The binder covered a surface of the DUF1805 domain-containing protein from Anaeramoeba flamelloides that comprised the N-terminal segment, nearby loops, and helices in which hydrophobic side chains lay beside glutamates.

The target sequence was: MSIKKYVYEKIDLKLPLLIIKAKNGLLGCGYLNIETFNKTGESCAIVSGVSTHESMFEALVKFVSKAAQEKGVEKGMTGLEALELMNL

The starting design, a 92-residue minibinder, was: GLSFEERVRRLVRFFYSGADGGMMRIIAGAMAAILRRERAKGRDVTMEEVADRVAAMVRHLLDEPFSLDEVRAAVNIAVEENRDRIERLENQ

Predicted complex (target, then binder):
């Protein structure tokens, strides 16, 4: 038994670059710039201080793109909540 | 197949398994974050109400199908066992 539902991406840099992709958006780590996603019109939420995909689920959202806001994603949500909204 | 009680016990064991606190870390963090957010808005939410919301999300995370009732039962057990941890997380 394990967790599934999302597409998990990791690039091993000096700190791991972590992304969890939902159906209609993504949860990213602090390497990502939210303004890039505002330019592309993509739904993105950013958490920081994370070293594993598992930790991203309980981490608090720090930045939210405009498209993600329209789906109800808010700063201060858990990554779990943000991903659920972006997977609708 | 397994009974309801056996499937609930499997879920509870899974919540505590794994590195870095596993699924229990996700559950406790989500509980605390939602409680804090709702109460900061002046909403009178209970642990049980928030646990029901968290259980629905947890059910979607599992790679094996469980009924909502099975996941609710397991999450309620985990939340009860970790009440002090959740309260500490909420108050920081």
């Amino acid at each position: 038994m394990s967790i599934k539902k999302y597409v998990y991406e990791k690039i091993d840099l000096k700190l791991p670059l972590l992304i969890i992709k939902a159906k209609n958006g993504l949860l990213g780590c602090g390497y990502l710039n939210i303004e890039t996603f505002n330019k592309t019109g993509e739904s993105c939420a950013i958490v920081s201080g994370v070293s594993t995909h598992e930790s991203m689920f309980e981490a608090l959202v720090k930045f939210v793109s405009k498209a993600a806001q329209e789906k109800g994603v808010e700063k201060g949500m858990t990554g779990l909540e943000a991903l659920e909204l972006m997977n609708l | 197949g397994l009974s309801f009680e056996e499937r609930v016990r499997r879920l509870v064991r899974f919540f505590y398994s794994g590195a870095d606190g596993g699924m229990m870390r996700i559950i406790a963090g989500a509980m605390a974050a939602i409680l804090r957010r709702e109460r900061a808005k002046g909403r009178d939410v209970t642990m049980e109400e928030v646990a029901d919301r968290v259980a629905a999300m947890v059910r979607h995370l599992l790679d094996e199908p469980f009924s909502l009732d099975e996941v609710r039962a397991a999450v309620n057990i985990a939340v009860e066992e970790n009440r002090d941890r959740i309260e500490r997380l909420e108050n920081q």

All structures and binding outcomes described here were computed rather than measured. Binder helix 1 lay against the target's N-terminus, helix 2 met target F57, E58 and E81, and helix 3 and the following loop reached from target E84 to M1. Each variant was made from the running best, initially the starting design.

The predicted effect of R25->E on binding was a large reduction. In helix 2, R25 had formed a salt bridge with target E58. The variant could not be placed reliably, but repulsion between the two glutamates was a plausible cause.

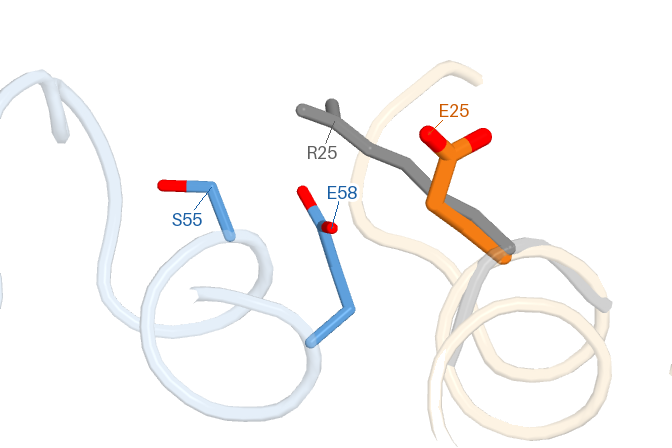
R25->E laid onto the earlier pose near target S55 and E58, with the old side chain gray, the new one orange and target residues blue. Throughout, dashed lines are the polar contacts of just the one model drawn; only those that persist from model to model count as bonds in the text.

The I34->L variant was predicted to bind the target far worse. I34, also in helix 2, had rested against target E81. No dependable complex emerged, and the contacts did not explain why so conservative a mutation cost so much.

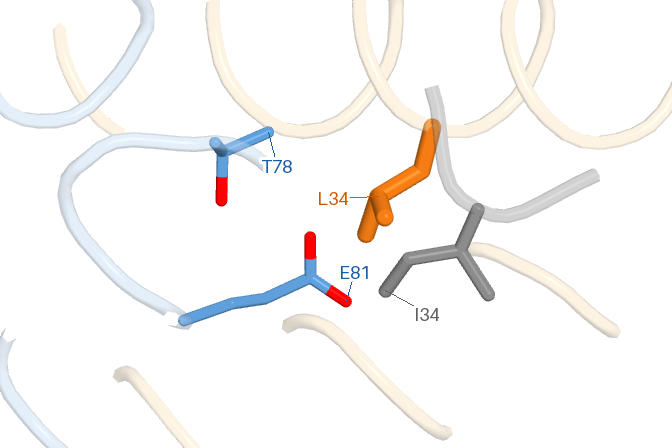
I34->L beside target T78 and E81.

Adding F14->Y and L61->Y was expected to make binding much weaker. F14 in helix 1 had covered target M1 and S2, while L61 in helix 3 had nestled among target I3, Y6, F57 and L80. A larger, more polar tyrosine may have fitted that hydrophobic cluster poorly, although the binding mode was uncertain and neither mutation was tested alone.

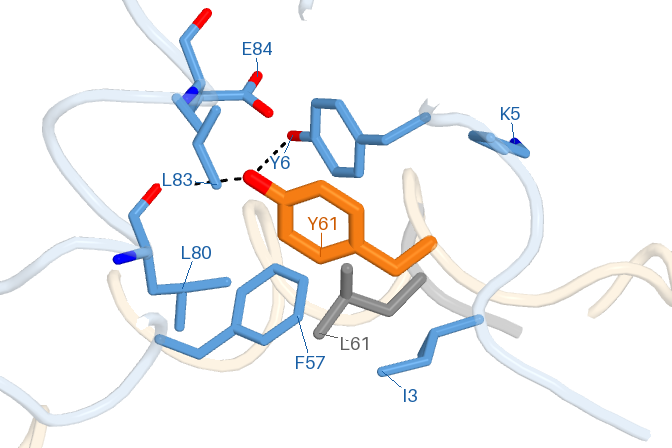
L61->Y among target residues including I3, Y6, F57 and L80.

Computational scoring placed L61->M with D63->G far below the running best, without a trustworthy pose. In the binder loop, D63 had hydrogen-bonded to the backbone and side chain of target S2. Glycine removed the carboxylate and methionine put a more flexible chain into the hydrophobic cluster, so either could have been responsible.

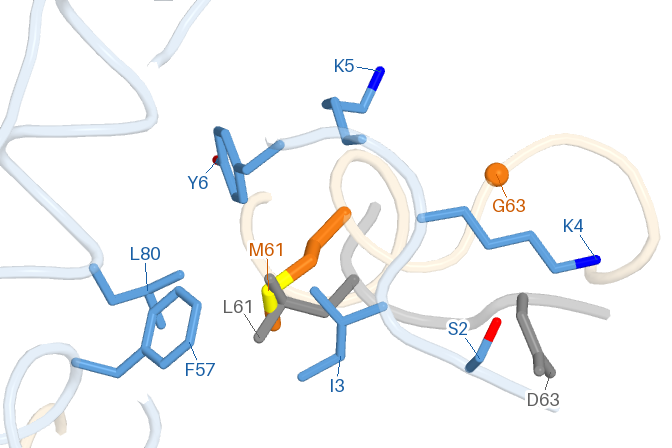
L61->M and D63->G with target S2 to Y6, F57 and L80.

The modelled complex carrying L11->V and A30->G bound much less tightly than the running best. L11 in helix 1 had contacted target M1, and A30 in helix 2 had grazed target T78 and L80. Shortening both side chains may have loosened the packing or the helices, but the new geometry remained unresolved.

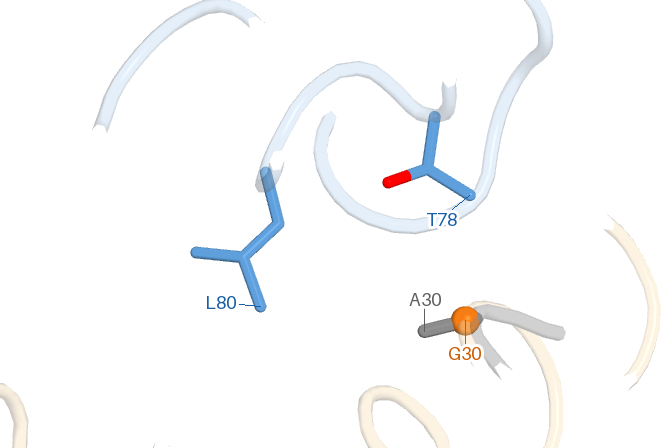
A30->G opposite target T78 and L80.

The model suggested that K41->R left affinity about where it was. In helix 2, lysine had only brushed target E74, whereas arginine formed a salt bridge with it. Competition from water may have offset the value of this pairing, and the starting design was retained.

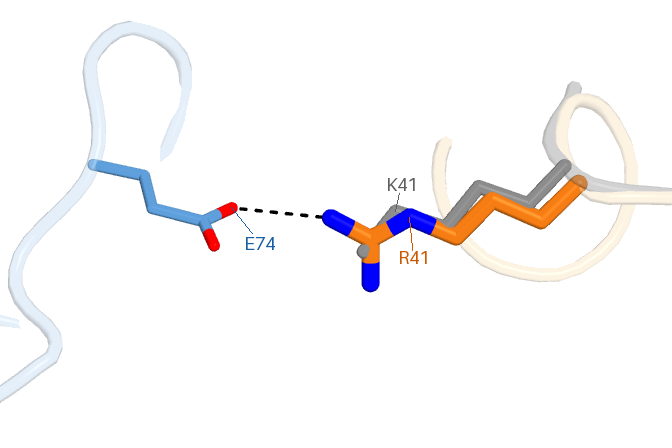
K41->R beside target E74.

Judged against the running best, the computed effect of A33->S was an improvement. Alanine at this helix 2 position had scarcely reached target L60 and T78, but serine hydrogen-bonded to target E81 and the backbone of G76. Binder R37 also gained a salt bridge with target E74 and contact with M77. A small hydroxyl-bearing residue apparently suited this polar site, and the mutation was carried forward.

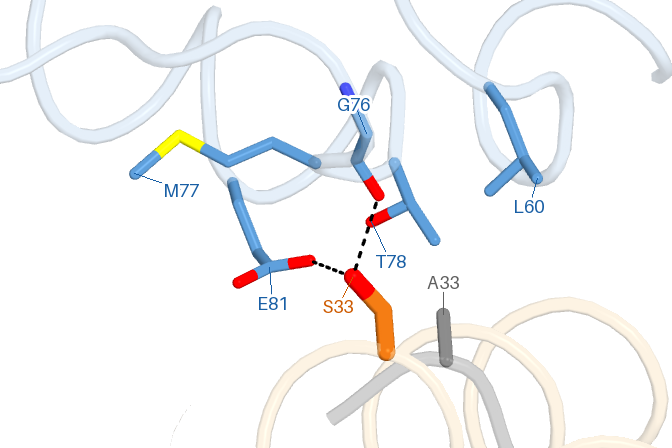
A33->S with target L60, G76, M77, T78 and E81.

The variant with R25->S and E64->W bound worse in the prediction. Serine replaced the salt bridge and packing at target E58 with a hydrogen bond. In the loop, E64 had hydrogen-bonded to the backbone of target M1, whereas tryptophan merely skimmed M1 and S2. Binder M23 also lost contact with target I3, and either mutation could have contributed to the decline.

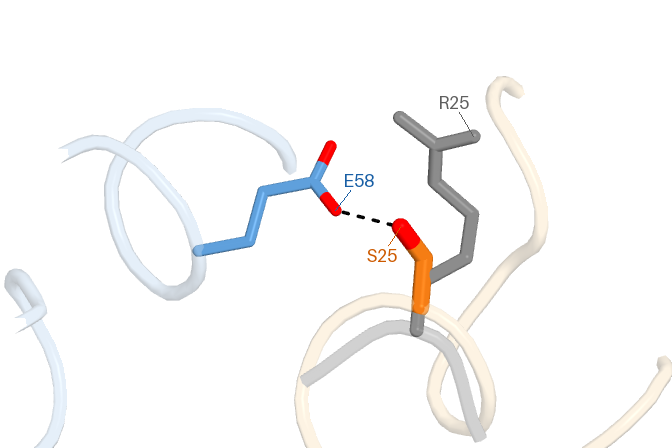
R25->S beside target E58.

Introducing S33->Y was expected to weaken binding greatly. The aromatic ring was probably too large for the space where serine had bonded to target G76 and E81, though no reliable structure was available to confirm this.

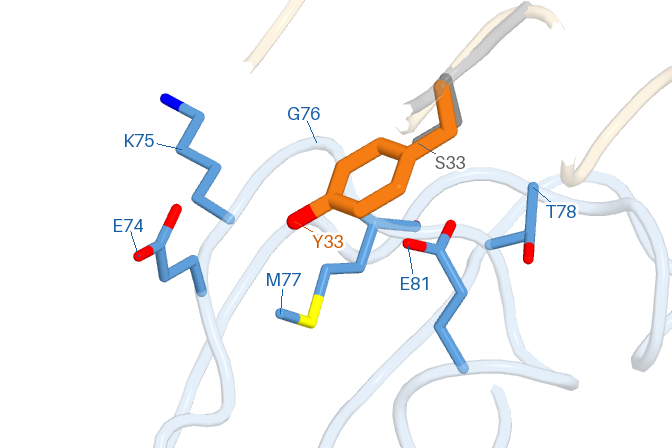
S33->Y laid onto the earlier pose, with target E74 to T78 and E81.

The calculation ranked M57->Q with D63->E far below the running best and left its placement uncertain. M57 in helix 3 had lain across target L80, E81 and E84. Glutamine made that contact surface more polar, while the longer glutamate may have disturbed the hydrogen bonds to target S2; the two effects could not be separated.

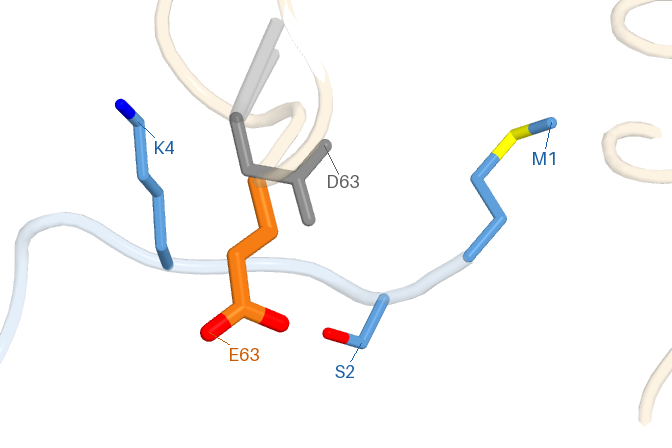
D63->E near target M1, S2 and K4.

The complex with the R37->P variant was predicted to be much less tight than the running best, and it had no well-defined arrangement. R37 had bridged target E74 and E81 and leaned on M77. Proline removed the charge and, lacking a backbone amide hydrogen, probably distorted helix 2 as well.

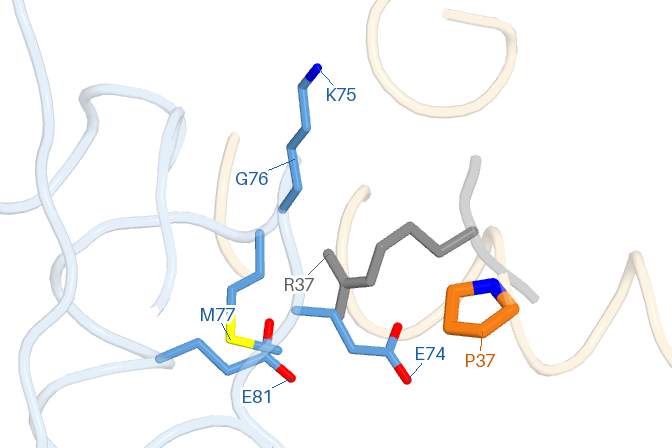
R37->P facing target E74 to M77 and E81.

Modelling suggested that A30->G, now on its own, left affinity far lower than before. Of alanine's light contacts with target T78, L80 and E81, glycine kept only that with T78, and binder R37 lost its salt bridge with target E74. The methyl group may have both filled a small gap and steadied the helix.

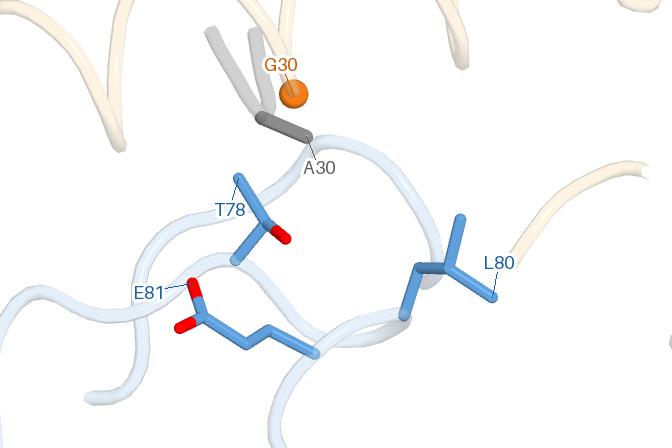
A30->G with target T78, L80 and E81.

The predicted effect of M57->R with E64->V was a large reduction in binding, with no credible docking geometry. Arginine brought charge to where methionine had packed against target L80, and valine replaced the loop residue that had bonded to target M1. Any attraction to target E81 and E84 was apparently insufficient to rescue the pair.

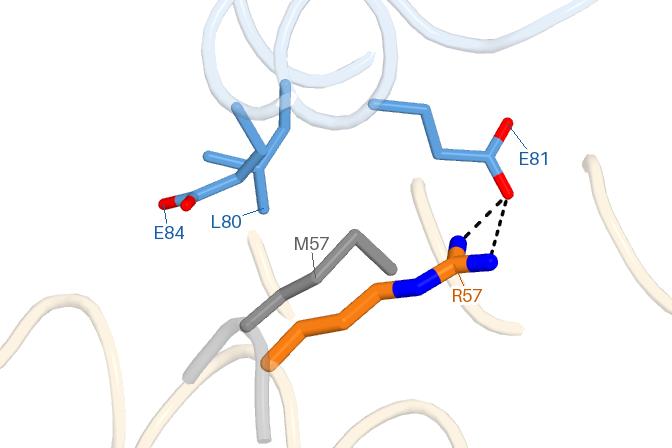
M57->R against target L80, E81 and E84.

The variant combining S33->W and R37->K was computed to bind far worse. The binder shifted, with tryptophan leaving serine's partners to lie against target S55, E58 and A59 and bond to the backbone of G49. Lysine kept none of arginine's contacts, and binder R25 lost its salt bridge with target E58. New packing, including binder I26 against target E54, did not compensate. As with tyrosine, bulk at position 33 was a possible cause.

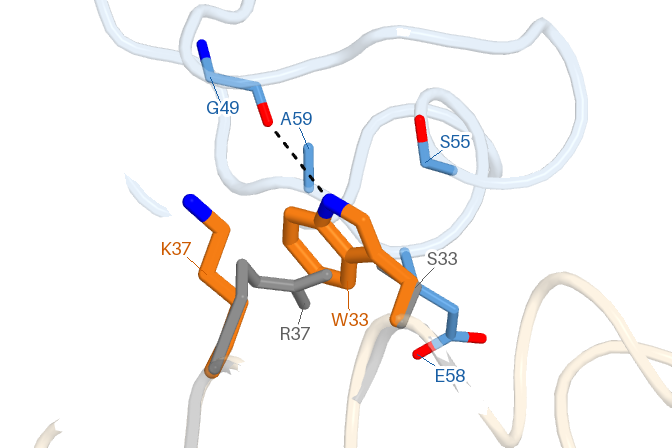
S33->W and R37->K, with the old binder laid onto the new pose near target G49, S55, E58 and A59.

Adding F14->Q and H60->N was expected to make binding tighter. Glutamine gave up phenylalanine's packing against target M1 and S2. In helix 3, asparagine retained histidine's hydrogen bond to target E84 and added backbone and side-chain bonds to target K5, while binder D63 gained a salt bridge with target K4. These gains seemingly outweighed the loss of contacts from binder L11, M23 and S33 to target M1, I3 and G76, respectively. Both mutations were carried forward.

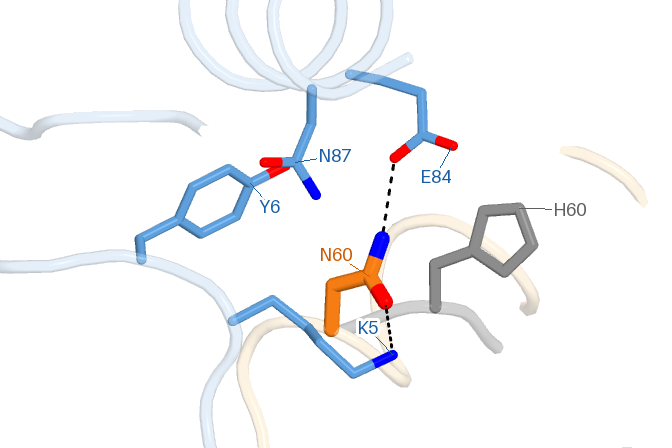
H60->N with target K5, Y6, E84 and N87.

Scoring of the reversion Q14->F placed its predicted binding far below the running best. Phenylalanine again covered target M1 and S2, and the binder's L11, M23 and S33 contacts returned, but the bonds from N60 to target K5 and the salt bridge from D63 to target K4 disappeared. The preceding gain therefore appeared to depend on Q14, perhaps because the target's N-terminal segment could not satisfy both sets of contacts at once.

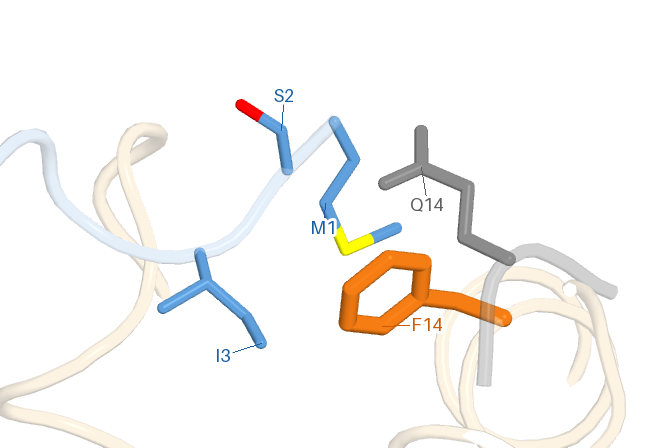
Q14->F beside target M1, S2 and I3.

The modelled complex carrying Q14->F together with G29->A bound more tightly than the running best. F14 again recovered target M1 and S2 as N60 released target K5. In helix 2, glycine had hardly touched target T78, whereas alanine packed against target E58. Binder R53 gained a salt bridge with target E81, and binder S33 switched its hydrogen bond from E81 to G76. Only G29->A distinguished this variant from the previous one, so it accounted for the recovery, plausibly through added packing and a firmer helix.

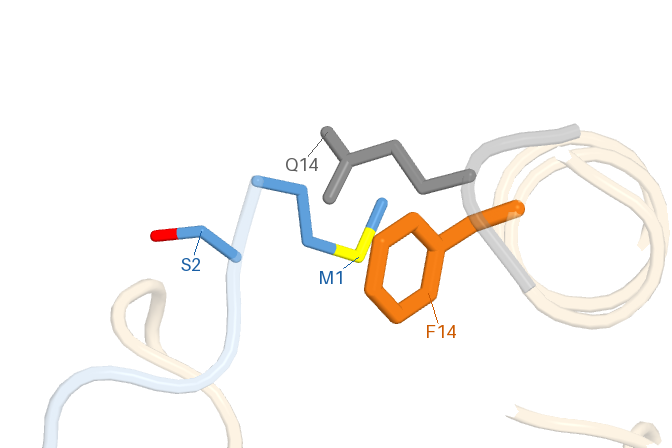
Q14->F beside target M1 and S2.

This last variant was the best overall and was predicted to bind far better than the starting design, with a confidently modelled interface. Its net mutations were G29->A, A33->S and H60->N.

Its sequence was: GLSFEERVRRLVRFFYSGADGGMMRIIAAAMASILRRERAKGRDVTMEEVADRVAAMVRNLLDEPFSLDEVRAAVNIAVEENRDRIERLENQ

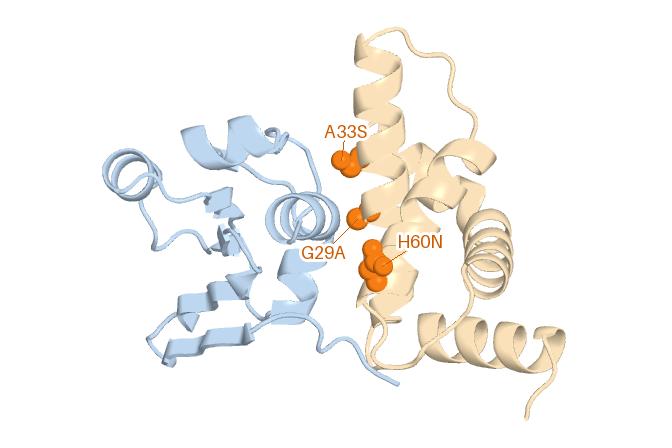
The final complex, with the target pale blue, the binder pale orange and the side chains that differ from the start as orange spheres.

Taken together, the predictions favored a binder that met target E58 and E81 with arginines at positions 25 and 37 and kept the intervening helix face small, with alanine at 29 and 30 and serine at 33. They also favored isoleucine over leucine at 34. Hydrophobic M57 and L61 covered the patch around target F57 and L80, while L11, F14 and the hydrogen-bonding D63 held the target's N-terminus, although support for these residues came mostly from paired mutations. Binder N60 supplied a polar partner for target E84 but showed no benefit on its own. The predictions disfavored charge reversal at binder position 25, glycine at 29 or 30, aromatic bulk at 33 and proline at 37.